The starting design is a 120-residue nanobody that the modelling cannot place with confidence on its target, a type II toxin-antitoxin system PemK/MazF family toxin from Lactobacillaceae. All structures and binding effects described here are computed, not measured.

Target sequence: MNGTNQYIPRKGDIVLINFNPSAGREIQKYRPALVVSNQKYARLTKLALVCPITHTANNRMTALGLLIKIKTPKVDGYINPLQFHTFDYVRRDMRQVGAVDKQILDQTLQVINDVVNANEV

Starting nanobody: QVQLVESGGGLVQAGGSLRLSCAASGFKSVLHAMAWFRRAPGKEREFVAYIINNGEKTEYTDSVKGRFTISRDHAKNTVSLQMNSLRPEDTAVYYCAKKKNHFSLEFDYWGQGTRVTVSA

Computed backbone of the complex, before any changes:
């Protein structure tokens, strides 16, 4: 791989990512996602933690604050922090197409923190 | 430290109105659910209303629907309960409560309460 000019994912970036990189005979399917890991994580691991952004509305989950509605010049939909993934961002051909403001990022991060830190009792 | 402080209680005639306020301080996040509960004399504490995120979801116990309105002011980190058409059975100590986590089973933080008395 040529290491010059490589995108390094930054927390808060809106990206397009290839969800099926091994589909040589199939149409490559790029989907939007929000990056929630920082650049140091990316450089150290070659991974990025992302939340998918989908068009599928779920009024109940949105009302509970568990899906976060966004609208930007290039991407609109719902950030889903309930289904976050860790991806190899080079293999998945990750490319930045925008960024969210701090309020949206903080709300997304709070849901992720709640998922991992909730007590059983 | 973290703190919930209720205010706005008092004595009111049946059919009247009161507005309760709950100030939340010291919390890292304003996004988790907040609620009002009440305890009438000789009774168990009961749920009244809750609100999550910027007012996207509210719920009320059946006996207060249409009369009480819960609202939140994120800038002041307060939650309010507007109580209209008050009845003697609304007489109680009203408590503010807050969840620590979207997935908490119970409310984690409680205020000391504010007393509401509704006279016939």
């Amino acid at each position: 791989m040529n290491g010059t000019n490589q995108y390094i994912p930054r927390k808060g970036d809106i990206v397009l990512i290839n969800f099926n990189p091994s589909a040589g005979r199939e149409i490559q399917k790029y989907r939007p996602a929000l990056v929630v890991s920082n650049q140091k994580y990316a450089r150290l691991t070659k991974l990025a933690l992302v939340c998918p952004i989908t068009h599928t509305a779920n009024n109940r989950m949105t009302a509970l604050g568990l899906l976060i509605k966004i609208k930007t010049p290039k991407v609109d939909g719902y950030i889903n922090p309930l289904q976050f993934h860790t991806f190899d961002y080079v293999r998945r051909d990750m490319r930045q197409v925008g960024a969210v403001d701090k309020q949206i990022l903080d709300q997304t991060l709070q849901v992720i923190n709640d998922v991992v830190n909730a007590n059983e009792v | 430290q973290v703190q919930l402080v209720e205010s706005g209680g008092g004595l009111v005639q049946a059919g009247g109105s009161l507005r309760l306020s709950c100030a939340a301080s010291g919390f890292k996040s304003v996004l988790h659910a907040m609620a009002w509960f009440r305890r009438a004399p000789g009774k168990e504490r009961e749920f009244v209303a809750y609100i999550i995120n910027n007012g996207e979801k509210t719920e009320y116990t059946d006996s207060v629907k249409g009369r009480f309105t819960i609202s939140r002011d994120h800038a002041k980190n307060t939650v309010s309960l507007q109580m209209n058409s008050l009845r003697p059975e609304d007489t109680a100590v009203y408590y503010c409560a807050k969840k620590k986590n979207h997935f908490s089973l119970e409310f984690d933080y409680w205020g000391q309460g504010t007393r509401v008395t509704v006279s016939a």

Residues are numbered sequentially along each chain, not by an antibody scheme. Each mutant is compared with the parent sequence, meaning the best design at that point, and every mutation is in the binder.

Against the parent sequence, S29W in CDR1 together with N101R in CDR3 is predicted to bind more weakly. Both mutations replace small polar side chains with much larger ones. Neither design has a reliable placement, so contacts cannot explain the result, and the two effects cannot be separated.

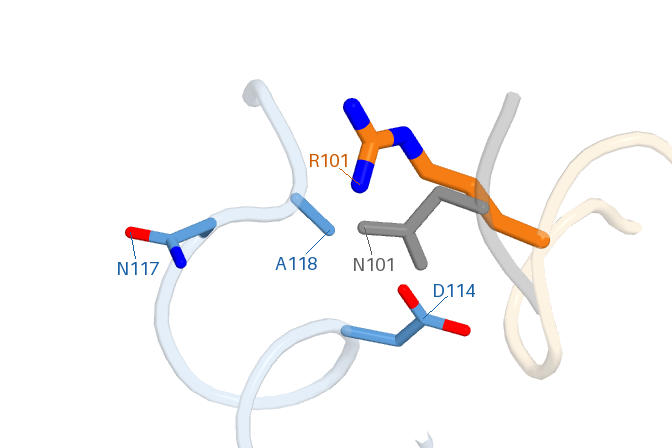
N101R beside target D114, N117 and A118, with the old side chain gray, the new one orange and target residues blue. Dashes in these pictures mark polar contacts in a single prediction; the text follows the consensus of the predictions, so the two can differ.

When introduced into CDR3, F103R impairs predicted binding. An aromatic ring gives way to a flexible, positively charged chain, which may mean that the position prefers a nonpolar group. With no dependable complex before or after, this is only an inference, and the starting design remains the parent.

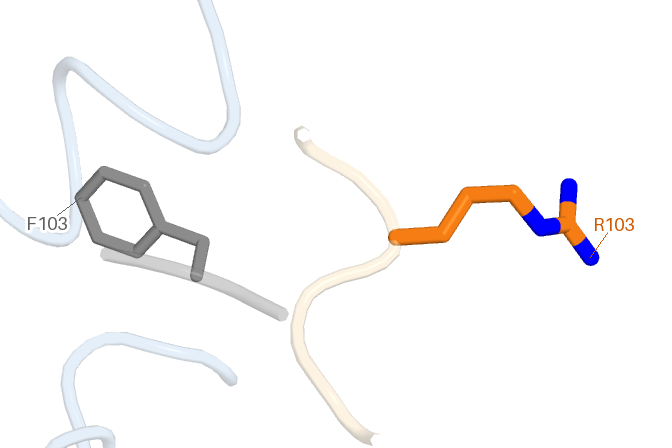
F103R, with the old binder laid onto the new pose and no target residue near enough to draw.

The CDR2 double mutant I52A, N53L has higher predicted affinity than the parent sequence, and both mutations are carried forward. The nanobody now takes a defined position. Its A52 rests against target G65, while L53 forms a backbone-to-backbone hydrogen bond with G65 and lays its side chain on target L66 and I68. A small residue may let the two backbones approach, and leucine suits the nonpolar patch, but this mutant cannot divide the credit.

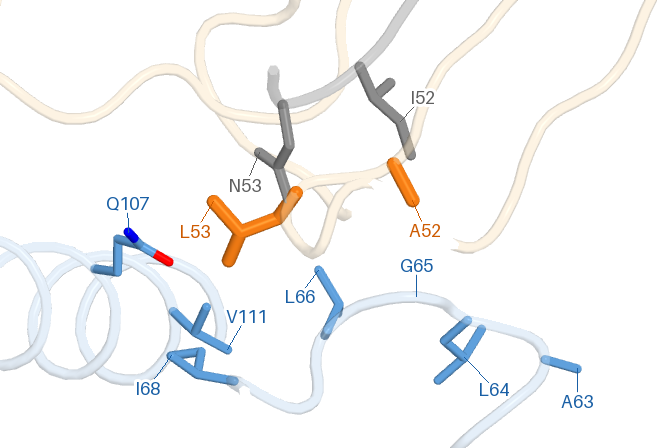
I52A and N53L among target residues including G65, L66, I68 and V111.

A52V weakens predicted affinity for the target. The parent's alanine fits against target G65, whereas the mutant has no well-defined placement. Valine adds two methyl groups close to the backbone, and there is probably too little room for them against the target loop. Alanine stays.

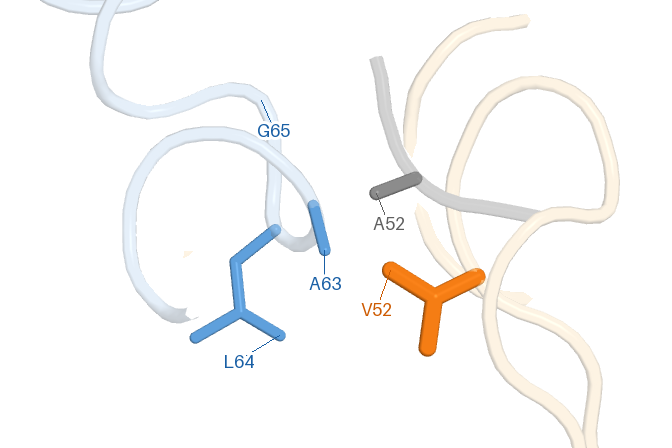
A52V beside target A63, L64 and G65.

Compared with the parent sequence, N54D with N101S is far weaker in predicted binding. In the parent, N54 of CDR2 lies against target G65, pairs with it backbone to backbone, and hydrogen-bonds to the backbone of target L67. N101 of CDR3 touches target D114 and A118 and bonds to the D114 backbone. The mutant cannot be placed reliably, and either mutation could be responsible.

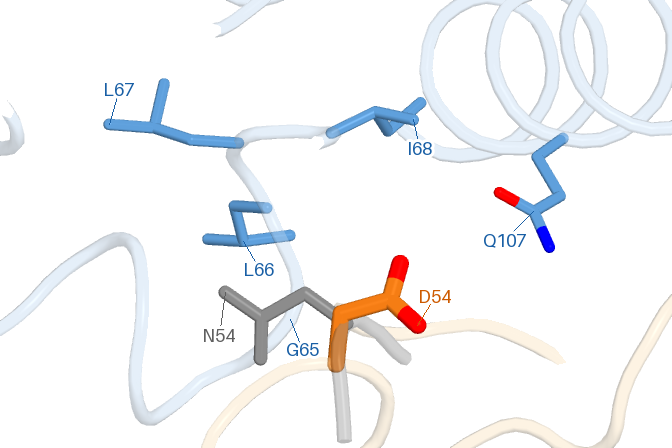
N54D in the double mutant, with target G65, L66, L67, I68 and Q107.

Introduced alone, N54D severely impairs predicted binding. The defined complex, with its bonds to target G65 and L67, is lost again, so this mutation suffices without N101S. Aspartate has nearly the shape of asparagine, but it is charged and its side chain cannot donate a hydrogen bond. It would plausibly be a poor partner for the target's backbone carbonyls.

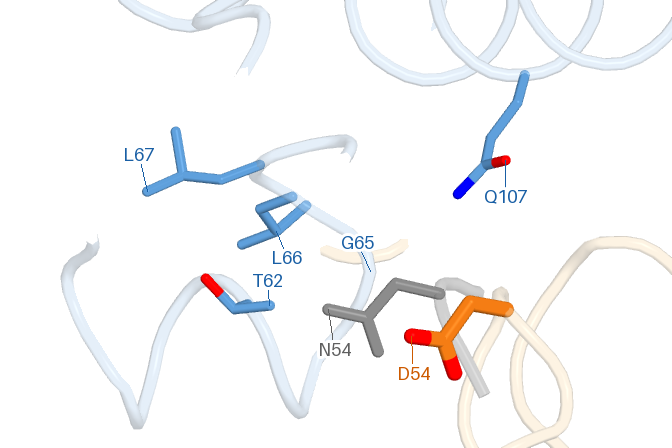
N54D alone, with target T62, G65, L66, L67 and Q107.

The CDR3 mutant H102V has a predicted affinity similar to the parent's. Valine keeps the contact with target L66 and the backbone hydrogen bond to target D114, but merely touches D114 where histidine makes a further bond. Elsewhere, binder H32 gains packing against D114, L53 trades target L66 for Q110 and V111, and binder N54 and N101 each lose a hydrogen bond. The gains and losses appear to cancel, and histidine is retained.

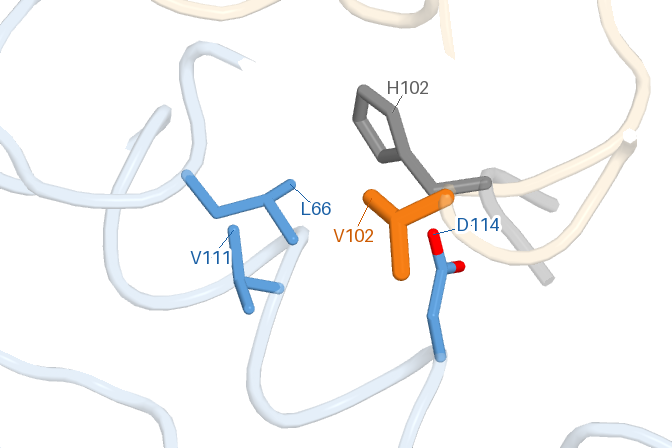
H102V beside target L66, V111 and D114.

F103V greatly weakens computed affinity. The parent's phenylalanine lies across target L66, D114 and V115, spanning a loop and a helix, and with valine the placement becomes uncertain. Since valine is also hydrophobic, nonpolar character alone seems insufficient. The reach and flat face of the ring probably matter, which also fits the result for arginine.

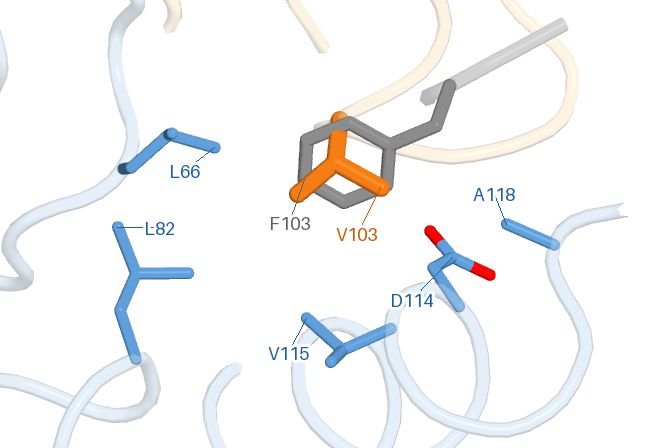
F103V with target L66, L82, D114, V115 and A118.

Relative to the parent sequence, A52M is predicted to bind more weakly. Alanine's contact with target G65 gives way to an unresolved interface. Methionine is flexible and unbranched, yet it fares poorly as valine does, suggesting that the constraint here is size more than branching.

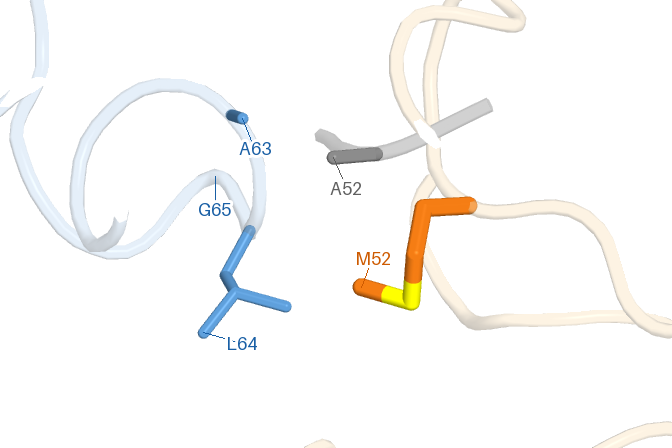
A52M beside target A63, L64 and G65.

Placed in CDR2, K57V greatly improves predicted binding and joins the parent sequence. Lysine only grazes target A63 and G65, whereas valine settles against both. These small residues offer no charge to complement a lysine, so a compact nonpolar side chain probably covers them at a lower cost in desolvation and flexibility.

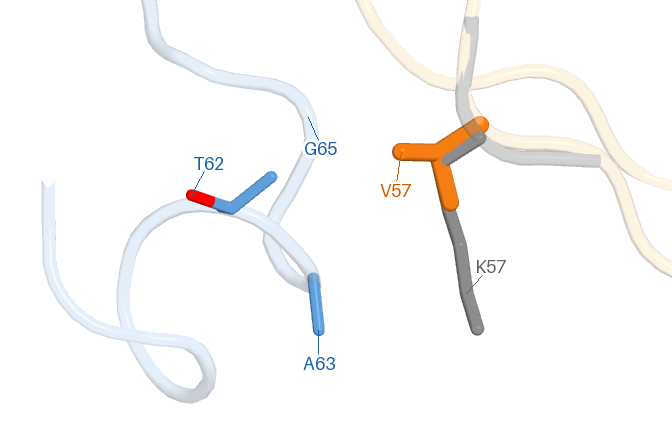
K57V beside target T62, A63 and G65.

For the CDR1 mutant L31S, modelled affinity is lower than the parent's. Leucine lies along a target helix at D106, Q107 and Q110, while serine only brushes the two glutamines. Binder S29, L53 and H102 gain contacts, but N54 and N101 lose hydrogen bonds to the target backbone. Even polar side chains have nonpolar stems, and leucine likely covers those of the helix better than serine can.

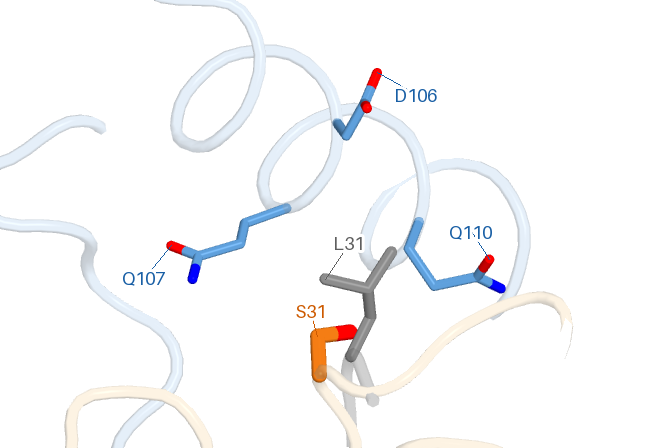
L31S beside target D106, Q107 and Q110.

N54H combined with N101G sharply weakens predicted affinity. The parent's two asparagines bond to the target backbone, N54 at G65 and L67 and N101 at D114, and without them no reliable complex emerges. Histidine may be too bulky and glycine has no side chain to offer, but their shares of the loss are unknown.

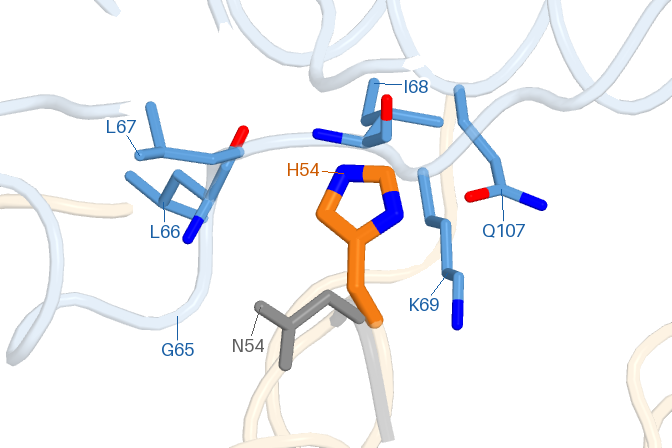
N54H, with the mutant laid onto the earlier design's pose near target G65 to K69 and Q107.

Set against the parent sequence, N54G with F103M is predicted to be far weaker. The mutant gives up both the amide facing the target loop at G65 to L67 and the ring resting on target L66, D114 and V115, and its placement is uncertain. This agrees with the sensitivity of both positions, although it does not show how either mutation would fare alone.

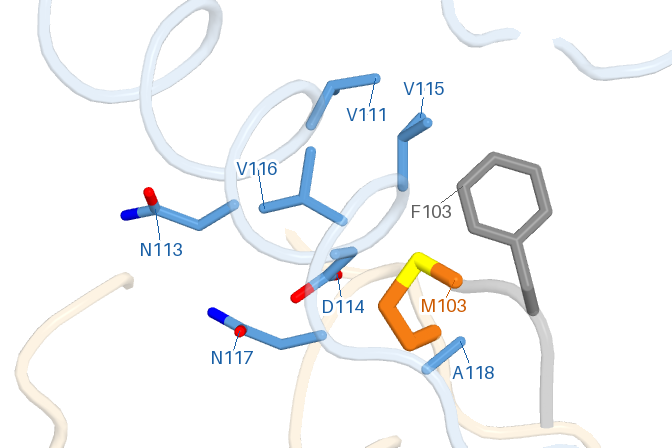
F103M, with the mutant laid onto the earlier design's pose near target residues including V111, D114, V115 and A118.

When made in CDR1, V30S improves predicted binding, and it is carried forward. Valine has no persistent contact with the target, while serine's backbone hydrogen-bonds to target Q107. Binder L53 also gains a backbone bond to Q107 and contact with target I68, though binder H32 loses a bond to target D114. Because the new bonds use the binder's backbone, serine probably acts by letting the loops settle differently.

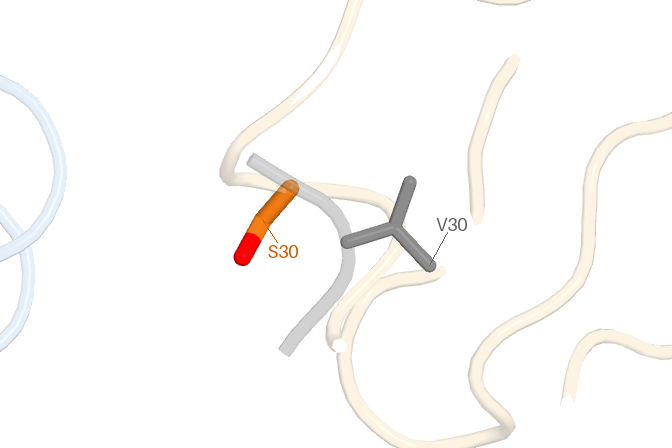
V30S, with no target residue near enough to draw.

The CDR1 mutant H32A has far lower predicted affinity than the parent. Histidine leans on target Q110, whereas alanine makes no lasting contact. The S30 bond to target Q107 also disappears, along with the contacts of binder L31 with target D106 and binder L53 with target I68. These wider losses suggest that histidine helps hold both CDR1 and CDR2 in position.

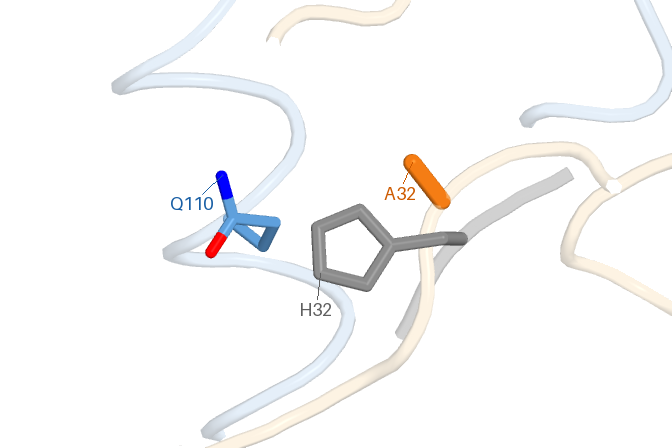
H32A beside target Q110.

E56R in CDR2 with N101D in CDR3 greatly weakens expected affinity. In the parent, E56 only skims target K69 and Y78, while N101 touches target D114 and A118 and bonds to the D114 backbone. The mutant has no dependable placement. Aspartate removes a hydrogen-bond donor and puts a negative charge near D114, a plausible cause, but a contribution from E56R cannot be excluded.

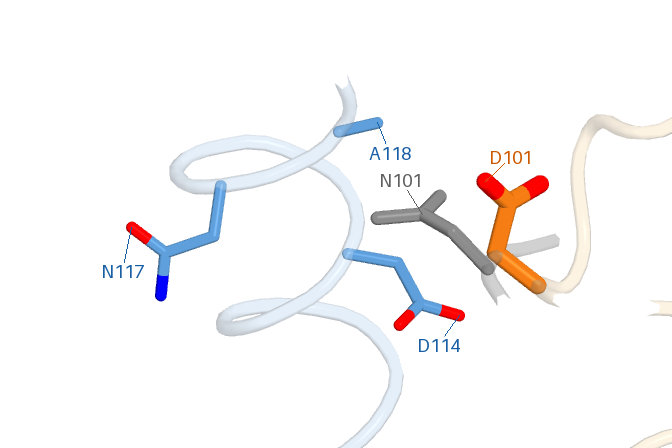
N101D beside target D114, N117 and A118.

Compared with the parent sequence, N101H is far weaker in predicted binding. Histidine still touches target D114 and A118 and also reaches N117, while binder F103 gains target L82. A hydrogen bond to D114 remains, but it no longer goes to the backbone. The geometry of asparagine's bond may be important, although the contacts alone do not explain so large a loss.

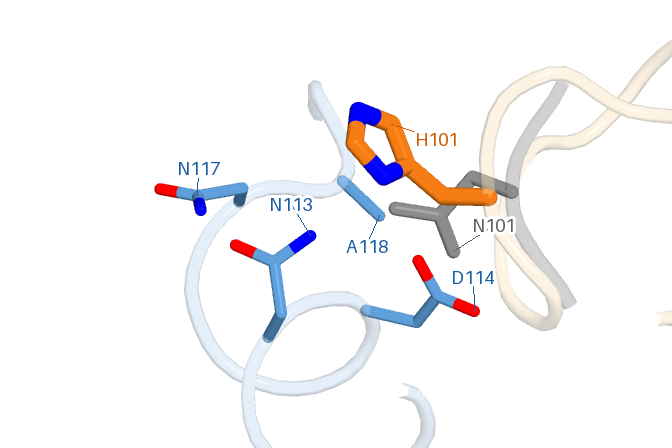
N101H with target N113, D114, N117 and A118.

The best design of the series carries V30S, I52A, N53L and K57V. It has a confidently modelled interface and is predicted to bind far better than the starting design.

Final nanobody: QVQLVESGGGLVQAGGSLRLSCAASGFKSSLHAMAWFRRAPGKEREFVAYIALNGEVTEYTDSVKGRFTISRDHAKNTVSLQMNSLRPEDTAVYYCAKKKNHFSLEFDYWGQGTRVTVSA

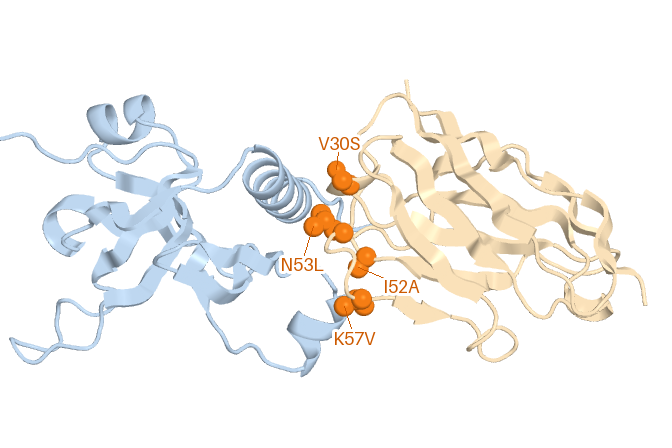
The whole final complex, with the target pale blue, the binder pale orange and side chains that differ from the start as orange spheres.

The predictions favor a binder that grips both the target segment from A63 to I68 and the largely helical face from D106 to A118. Against the first, CDR2 does best with a small alanine at 52, a compact nonpolar valine at 57, and a neutral asparagine at 54 that bonds to the target backbone. Binder L53, introduced only alongside A52, links the two surfaces through target L66, I68, Q107 and V111.

Along the helix, the predictions favor serine at binder position 30, leucine at 31 and histidine at 32. In CDR3 they favor asparagine at 101, bonded to the backbone of target D114, and phenylalanine at 103, while 102 accepts either histidine or valine. At the rim, binder K28 forms a salt bridge with target D106 despite the nearby positive charge of target K102, and framework H74 bonds to target Q103, though no mutant tests either.

The changes to avoid are added bulk at 52, a negative charge at 54, lysine at 57, truncation at 31 or 32, histidine at 101 and loss of the ring at 103. Overall, the predictions favor a close nonpolar fit held in register by hydrogen bonds involving the backbone.